# Tuning a nanobody against an Anaerolinea NADH dehydrogenase

The target is NADH dehydrogenase from Anaerolinea, possibly a single domain of it: MTVEEHLAQAKKIVEPFAVEMASPDPWRLDVVILPANLIPVLQALKDAHWGYLSAITGLDYPPADGQEGQLEALYHLVMNGVVLTIRVKVPYAHPELESVCQVYPAASLYERELMEMFGFVLKGTPSTERLLLADDWPQGVYPLRKSFQSGKAQEEQA

The starting nanobody, numbered sequentially along its chain: QVQLQESGGGLVEAGGSLRLSCLGSGLISSLYVMGWFRQAPGKEREFVASISSRTNFTNYADSVKGRFTISRDNAKNTVYLQMSSLKPEDTAVYYCAGMNAGPWSVWGQGTQVTVSS

Structure prediction before any mutation:
């Protein structure tokens, strides 16, 4: 199968779940979904044997223009030179997503990183133990949010 | 809650055109995505086209791309599916649907489209 054929397969599987889609490059497909569709779309991909979960990354969109800040989780799946990225946003006030570990068990470490670095709440994730940050790191201080200032964590405790 | 009603189906010759309409009883702009699905006899319901509420981003199944156009008129509270270059394989019951907080949860009753050879 060609890259174009694998991309077309991915598009057919995910398009019923999509709020928006884009192909930034000929080998990539980005799909925006609502949070409640995260497990359904990943399960559809798993059932179709389309690719595997390669990584989960996060993005921070701080409050602006009277709008609440949001976090975005990006689930990257790969198959034979194609990258499919499932994108989902959650508001700061309710930064909850279902853990995807029941579909992709390898997701556990990525989910712990999301929680530590951005402040996501991954419901049903296997472990919330600190992965990267020190044990005495202050609660509510997330290093990969754009509001973070590296020295502020110690000053705010004082 | 939004309720949806399709109209505009019928019998058309191959190569012909039809315009389907989907009228909402509540504001369709309150739904994140509006879309069309179809189901041929003995087959599963399949995705046809969608349009997002905030950006009017459109998406099409490959089998209809370039032949069908989805559009939205919020003033008339209606979503349209303009179908052209119709083929016998487009024969199906066409359903309008809306995506609320998650999966497609709002559905119309369906309208029959029959394309004669």
């Amino acid at each position: 199968m060609t890259v174009e054929e694998h991309l077309a397969q991915a598009k057919k599987i995910v398009e019923p779940f999509a709020v928006e889609m884009a192909s930034p490059d000929p080998w990539r497909l980005d799909v925006v979904i609502l949070p409640a569709n995260l497990i359904p779309v990943l399960q559809a991909l798993k059932d179709a044997h389309w690719g595997y979960l390669s990584a989960i990354t996060g993005l921070d969109y701080p409050p602006a223009d009277g709008q609440e800040g949001q976090l975005e989780a990006l689930y990257h799946l790969v198959m034979n030179g194609v990258v499919l990225t499932i994108r989902v946003k959650v508001p700061y006030a309710h930064p909850e997503l279902e853990s995807v570990c029941q579909v992709y068990p390898a997701a556990s470490l990525y989910e712990r990183e999301l929680m530590e670095m951005f402040g996501f709440v991954l419901k049903g994730t296997p472990s919330t133990e600190r992965l990267l940050l020190a044990d005495d790191w202050p609660q509510g201080v997330y290093p990969l949010r754009k509001s973070f200032q590296s020295g502020k964590a110690q000053e705010e405790q004082a | 809650q939004v309720q949806l009603q399709e109209s505009g189906g019928g019998l058309v010759e191959a190569g012909g055109s039809l315009r389907l309409s989907c009228l909402g009883s509540g504001l369709i702009s309150s739904l994140y995505v509006m879309g069309w699905f179809r189901q041929a006899p003995g087959k599963e319901r399949e995705f046809v086209a969608s349009i997002s509420s905030r950006t009017n981003f459109t998406n099409y199944a490959d089998s209809v791309k370039g032949r069908f156009t989805i559009s939205r008129d919020n003033a008339k509270n209606t979503v349209y599916l303009q179908m052209s270059s119709l083929k016998p394989e487009d024969t199906a019951v066409y359903y309008c649907a809306g995506m609320n907080a998650g999966p497609w949860s709002v559905w119309g009753q369906g309208t029959q489209v029959t394309v004669s050879s």

Every structure and outcome here comes from a computed prediction, not from an experiment.

## 1. Leucine at position 103

The first variant puts leucine in place of Pro103, a residue in the binder's CDR3 loop that only grazes the target's Asn37. Against its parent, the starting design, it loses heavily on predicted affinity.

No reliable bound structure emerges. Proline restricts the backbone, so it may matter more for the loop's shape than its light contact suggests. Pro103 stays.

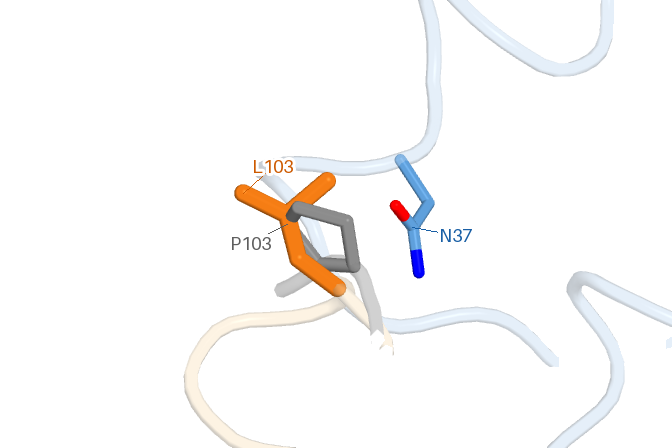
Leucine in place of Pro103, laid onto the parent's pose near target Asn37, with the old side chain gray, the new one orange and target residues blue. Dashes in these pictures mark polar contacts in a single prediction; only those that persist from model to model count as bonds in the text.

## 2. Lysine at position 102

Next comes lysine in place of the binder's Gly102, which brushes the target's Leu34, Ala36 and Asn37. This replacement sharply decreases the modelled affinity.

The nanobody can no longer be placed with confidence. A long side chain may not fit here, or the loop may need a bend that glycine makes most easily. The parent keeps Gly102.

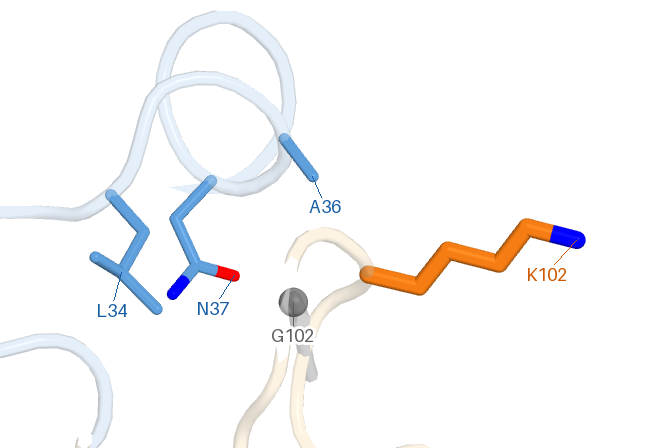
Lysine in place of Gly102, with target Leu34, Ala36 and Asn37.

## 3. Leucine at 53 and lysine at 55

In CDR2, this variant has leucine in place of Ser53, which has no steady target contact, and lysine in place of Thr55, which hydrogen-bonds to the target's Glu20. Predicted affinity goes up greatly, and the variant becomes the parent.

Lys55 packs against Glu20 and forms a salt bridge with it, while the binder's Phe57 gains contact with target Val19. Leu53 finds no steady partner. Pairing a positive side chain with the negative glutamate is the likely benefit, though this variant alone cannot separate the two replacements.

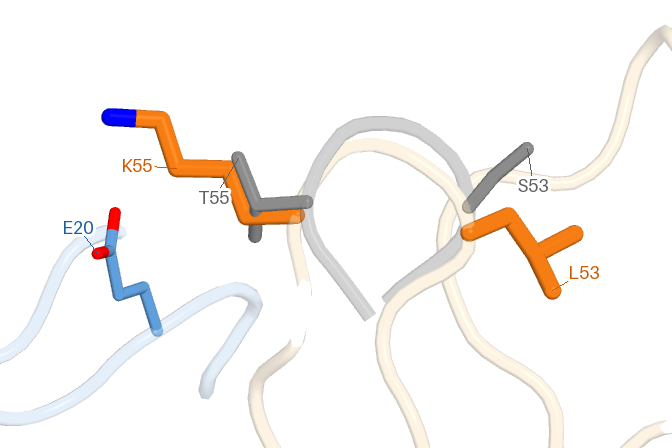
Leucine in place of Ser53 and lysine in place of Thr55, with target Glu20.

## 4. Methionine at 100 and histidine at 103

Back in CDR3, methionine goes in place of Asn100 and histidine in place of Pro103. The old residues lightly touch the target's Leu34 and Asn37, respectively. The variant loses to the parent by a wide margin on computed affinity and is dropped.

Its binding position is uncertain. Losing the proline may again disturb the loop, but the methionine could also contribute.

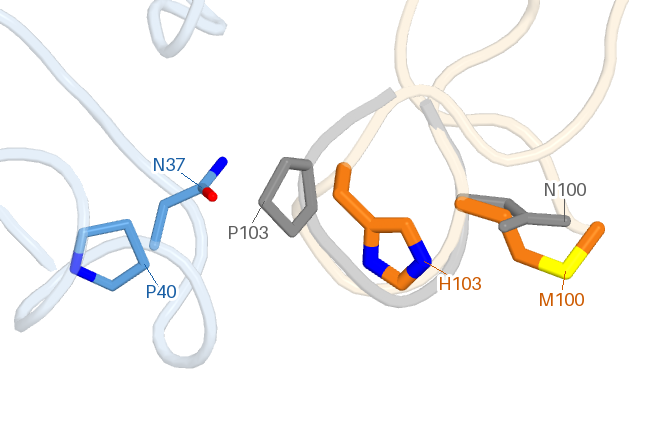
Methionine in place of Asn100 and histidine in place of Pro103, with target Asn37 and Pro40.

## 5. Leucine at 32 and asparagine at 52

Here CDR1 takes leucine in place of Tyr32, which rests against the target's Leu34. CDR2 takes asparagine in place of Ser52, which just reaches the target's Val19. Together they increase the predicted affinity, and both carry forward.

Leu32 contacts both Val19 and Leu34, and Asn52 hydrogen-bonds to the backbone of Val19. A hydrogen bond from binder Asn59 to target Lys11 is lost. Leucine plausibly suits the two hydrophobic residues, and asparagine reaches farther than serine, but either replacement could account for the gain.

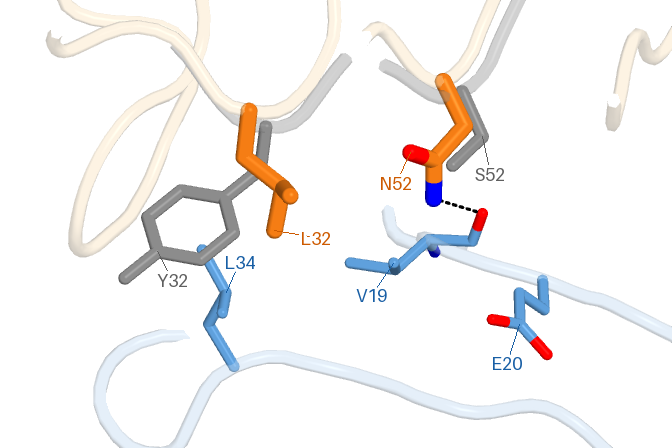
Leucine in place of Tyr32 and asparagine in place of Ser52, with target Val19, Glu20 and Leu34.

## 6. Glutamate at position 57

This variant puts glutamate in place of Phe57, whose ring lies in CDR2 against the target's Val19, Glu20 and Met21. Predicted affinity falls steeply, so Phe57 stays.

The prediction yields no convincing complex. Glutamate removes a broad hydrophobic surface and brings a negative charge near Glu20, and both probably hurt.

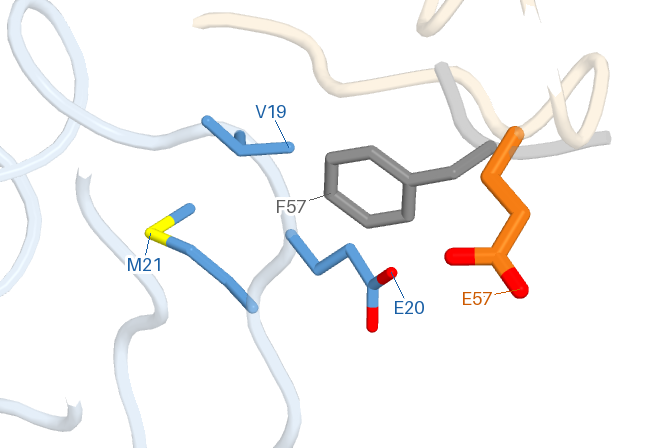
Glutamate in place of Phe57, with target Val19, Glu20 and Met21.

## 7. Threonine at position 55

Threonine in place of the binder's Lys55 restores the starting residue where lysine forms a salt bridge with target Glu20. Against the parent, the variant loses badly on modelled affinity.

Thr55 hydrogen-bonds to Glu20 again, but that neutral contact seems a poor substitute for a charge pair. Because Leu53 is still present, this comparison isolates the value of the lysine, which is retained.

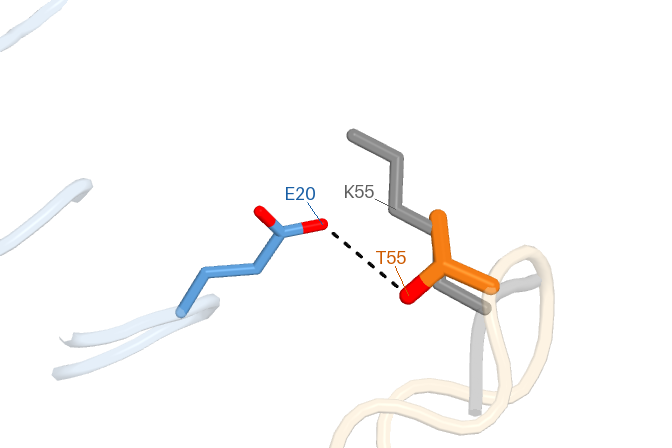
Threonine in place of Lys55, with target Glu20.

## 8. Tryptophan at 33 and aspartate at 100

CDR1 receives tryptophan in place of Val33, which sits against target Val19, and CDR3 receives aspartate in place of Asn100, which skims target Leu34. The pair greatly decreases the expected affinity, and neither is kept.

There is no dependable pose to inspect. Tryptophan may be too bulky for the space valine fills, though the new negative charge could also be responsible.

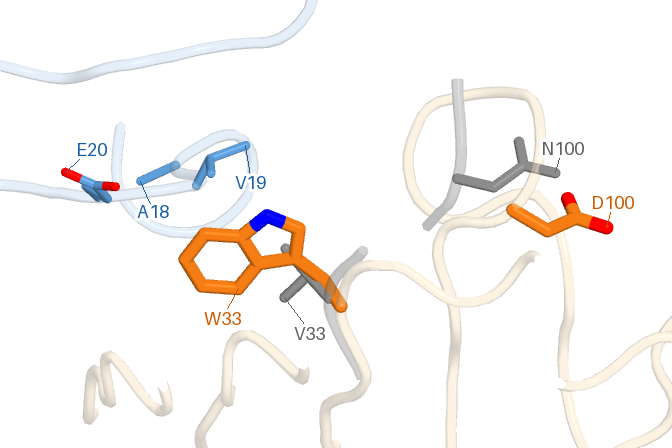
Tryptophan in place of Val33 and aspartate in place of Asn100, laid onto the parent's pose with target Ala18, Val19 and Glu20.

## 9. Aspartate at position 55

Now aspartate goes in place of Lys55, the binder's partner for target Glu20. Predicted affinity goes far down, and the parent stands.

The variant has no well-defined position on the target. An attraction has probably become a repulsion between two acidic side chains. Together with the threonine result, this points to a preference for positive charge here.

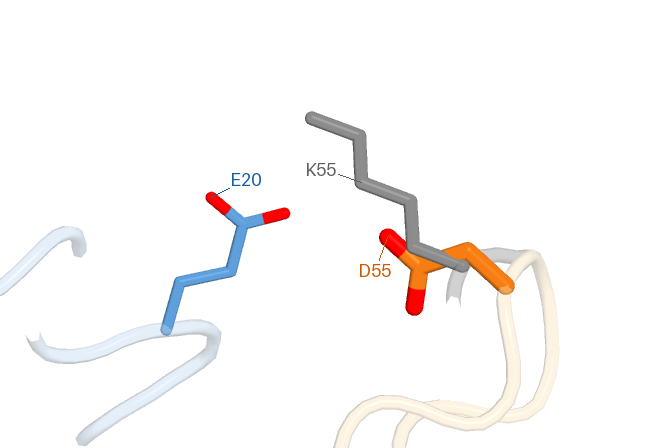
Aspartate in place of Lys55, with target Glu20.

## 10. Glutamate at 32 and threonine at 101

This variant has glutamate in place of binder Leu32, which contacts target Val19 and Leu34. It also has threonine in place of Ala101, a CDR3 residue at the fringe of target Leu34 and Ala36. It loses to the parent on predicted affinity and is set aside.

Glu32 still meets Leu34 but gives up Val19, while Thr101 makes the same faint contacts as alanine. A charge on a hydrophobic patch looks the likelier cause, although it is not tested alone.

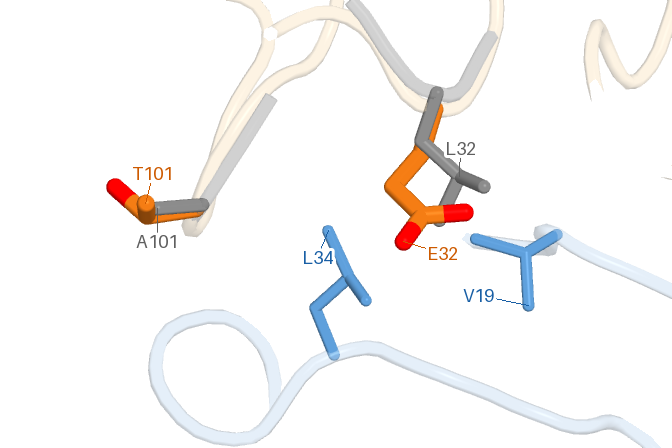
Glutamate in place of Leu32 and threonine in place of Ala101, with target Val19 and Leu34.

## 11. Asparagine at 32 and isoleucine at 99

The binder next takes asparagine in place of Leu32 and, in CDR3, isoleucine in place of Met99. Both old residues lean on the target's Leu34, and Leu32 also meets its Val19. The replacements strongly decrease the computed affinity and are discarded.

No trustworthy bound arrangement appears. Polar asparagine may suit this patch poorly, and branched isoleucine may not reach where flexible methionine does. Their effects cannot be separated.

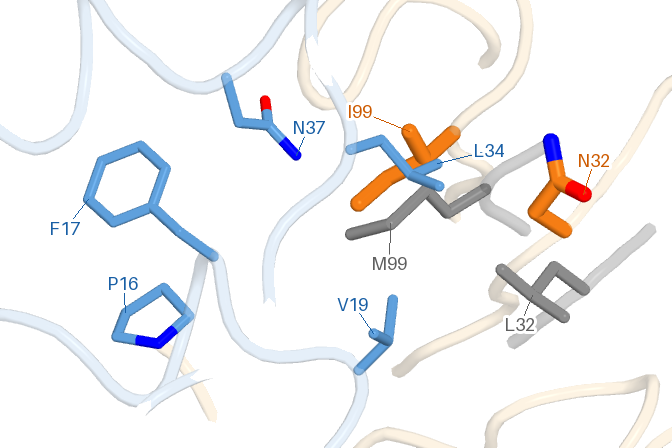
Asparagine in place of Leu32 and isoleucine in place of Met99, with target Pro16, Phe17, Val19, Leu34 and Asn37.

## 12. Glycine at position 57

Glycine in place of binder Phe57 removes the side chain lying along target Val19, Glu20 and Met21. Predicted affinity goes down, and phenylalanine remains.

Gly57 makes no lasting target contact, and the binder's Asn59 loses its hydrogen bond to target Glu15. The drop is milder than with glutamate, suggesting that losing the ring has one cost and adding a negative charge has another.

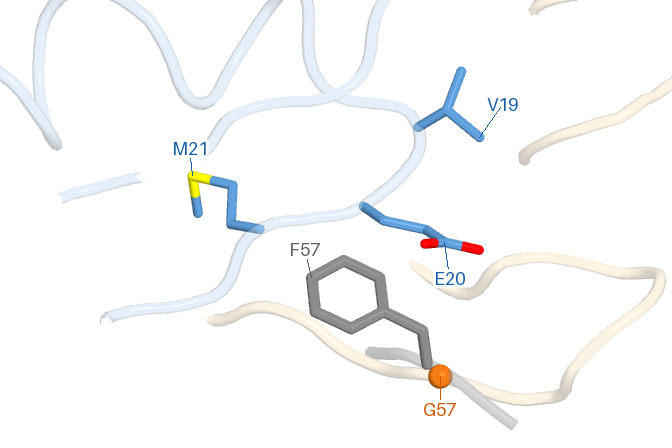
Glycine in place of Phe57, with target Val19, Glu20 and Met21.

## 13. Alanine at 32 and aspartate at 55

Here the binder has alanine in place of Leu32, which covers target Val19 and Leu34, and aspartate in place of Lys55, which pairs with target Glu20. The variant falls far behind the parent on modelled affinity and goes no further.

Its placement is unresolved. Aspartate at 55 already causes a large predicted loss alone, so the result says little about the alanine.

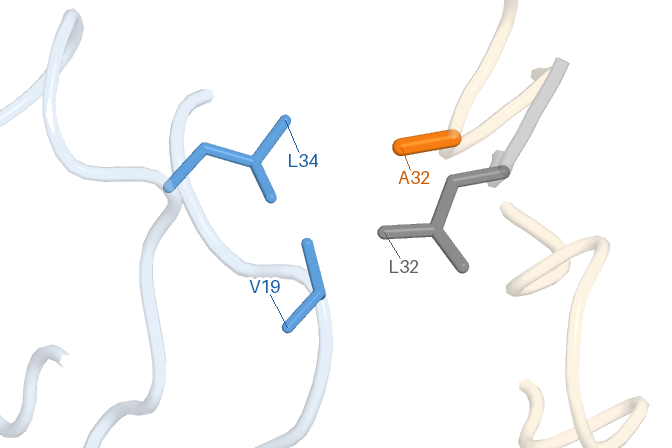
Alanine in place of Leu32, with target Val19 and Leu34.

## 14. Aspartate at position 59

In CDR2, aspartate goes in place of Asn59, which hydrogen-bonds to the target's Glu15 and rests on its Met21. The replacement decreases the predicted affinity dramatically, so Asn59 stays.

The modelled complex is unreliable. Aspartate has nearly the same shape as asparagine, but it lacks the amide that can donate a hydrogen bond to Glu15, and its charge probably repels that glutamate.

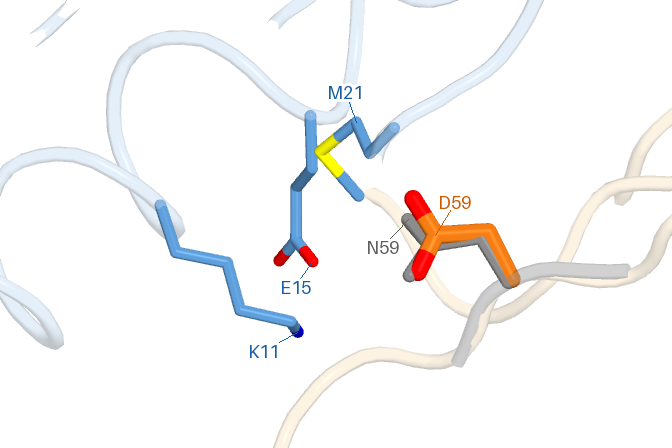
Aspartate in place of Asn59, laid onto the parent's pose with target Lys11, Glu15 and Met21.

## 15. Tyrosine at position 104

This variant puts tyrosine in place of Trp104, a CDR3 residue that hydrogen-bonds to the backbone of target Pro16. Predicted affinity goes up, making this the new parent.

Tyr104 trades the hydrogen bond for packing against Pro16, and the binder's Pro103 now settles against target Asn37. Aromatic rings often pack well with proline, and the smaller ring may let the loop sit closer.

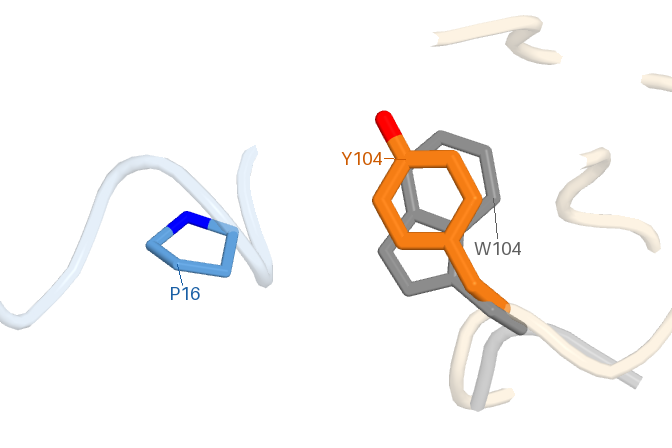
Tyrosine in place of Trp104, with target Pro16.

## 16. Arginine at position 102

Arginine goes in place of the binder's Gly102, whose backbone in this parent hydrogen-bonds to target Asn37. Against the parent, the variant loses heavily on expected affinity, and glycine is kept.

As with lysine, no clear binding mode is found. Both side chains are long and positive, so bulk, charge or the loss of glycine's backbone freedom could explain the result.

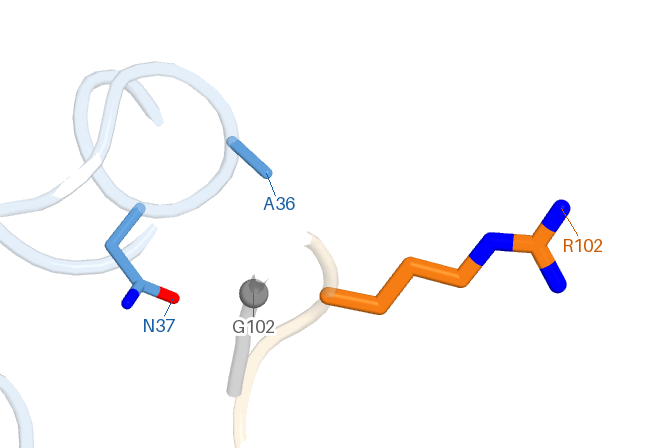
Arginine in place of Gly102, with target Ala36 and Asn37.

## 17. Leucine at 103 and histidine at 104

CDR3 takes leucine in place of Pro103 and histidine in place of Tyr104, which pack against target Asn37 and Pro16, respectively. The pair severely decreases the modelled affinity and is not adopted.

The prediction leaves the new contacts uncertain. Leucine at 103 is costly by itself in the starting design and may explain this loss too, which leaves the effect of histidine unknown.

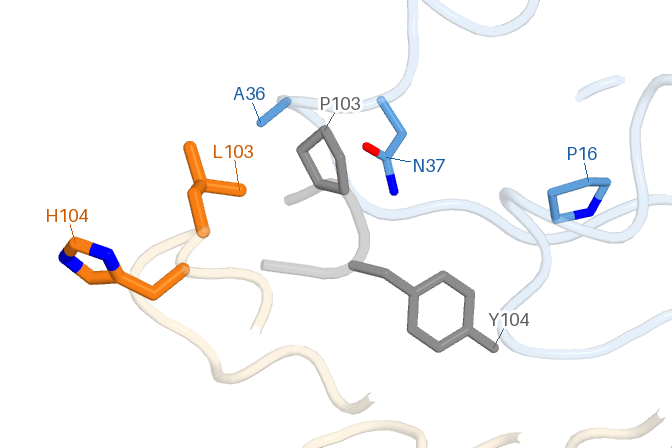
Leucine in place of Pro103 and histidine in place of Tyr104, laid onto the parent's pose with target Pro16, Ala36 and Asn37.

## The resulting design

The best design is variant 15, which differs from the start by carrying Leu32, Asn52, Leu53, Lys55 and Tyr104. Its predicted affinity is far higher than the starting nanobody's, and its interface is modelled with confidence.

Its sequence: QVQLQESGGGLVEAGGSLRLSCLGSGLISSLLVMGWFRQAPGKEREFVASINLRKNFTNYADSVKGRFTISRDNAKNTVYLQMSSLKPEDTAVYYCAGMNAGPYSVWGQGTQVTVSS

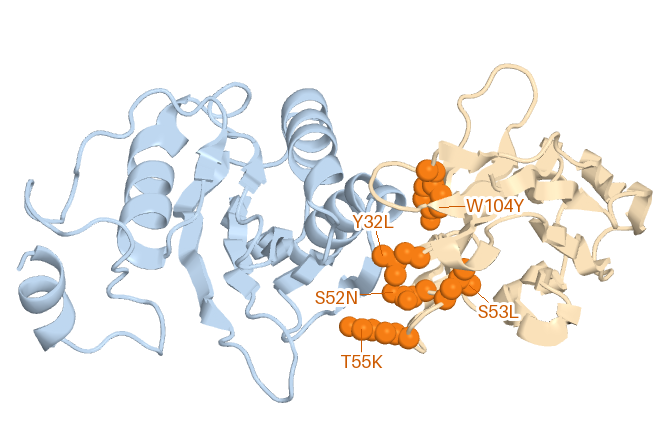
The whole final complex, with the target pale blue, the binder pale orange and the side chains that differ from the start as orange spheres.

## What this target wants from a binder

Along the target strand from Val19 to Met21, the predictions favor a CDR2 with positive lysine at 55 for target Glu20, an aromatic ring at 57, and a neutral hydrogen-bond donor at 59 for nearby target Glu15. They strongly disfavor the acidic replacements tried at all three positions.

Around the target's Phe17, Val19 and Leu34, the favored design uses hydrophobic Leu32, Val33 and Met99, with Asn52 bonding to the target backbone. These positions change only in paired replacements, so avoiding polarity at 32 or bulk at 33 is more tentative advice. Leu53 has no demonstrated role.

In CDR3, the predictions favor keeping Gly102 and Pro103 against target Asn37, avoiding long positive side chains at 102, and choosing tyrosine over tryptophan at 104 beside target Pro16. The binder's framework also takes part, with Phe47 against target Glu15 and Pro16, and both Asp62 and the backbone of Tyr60 engaging target Lys11, although no variant tests those positions.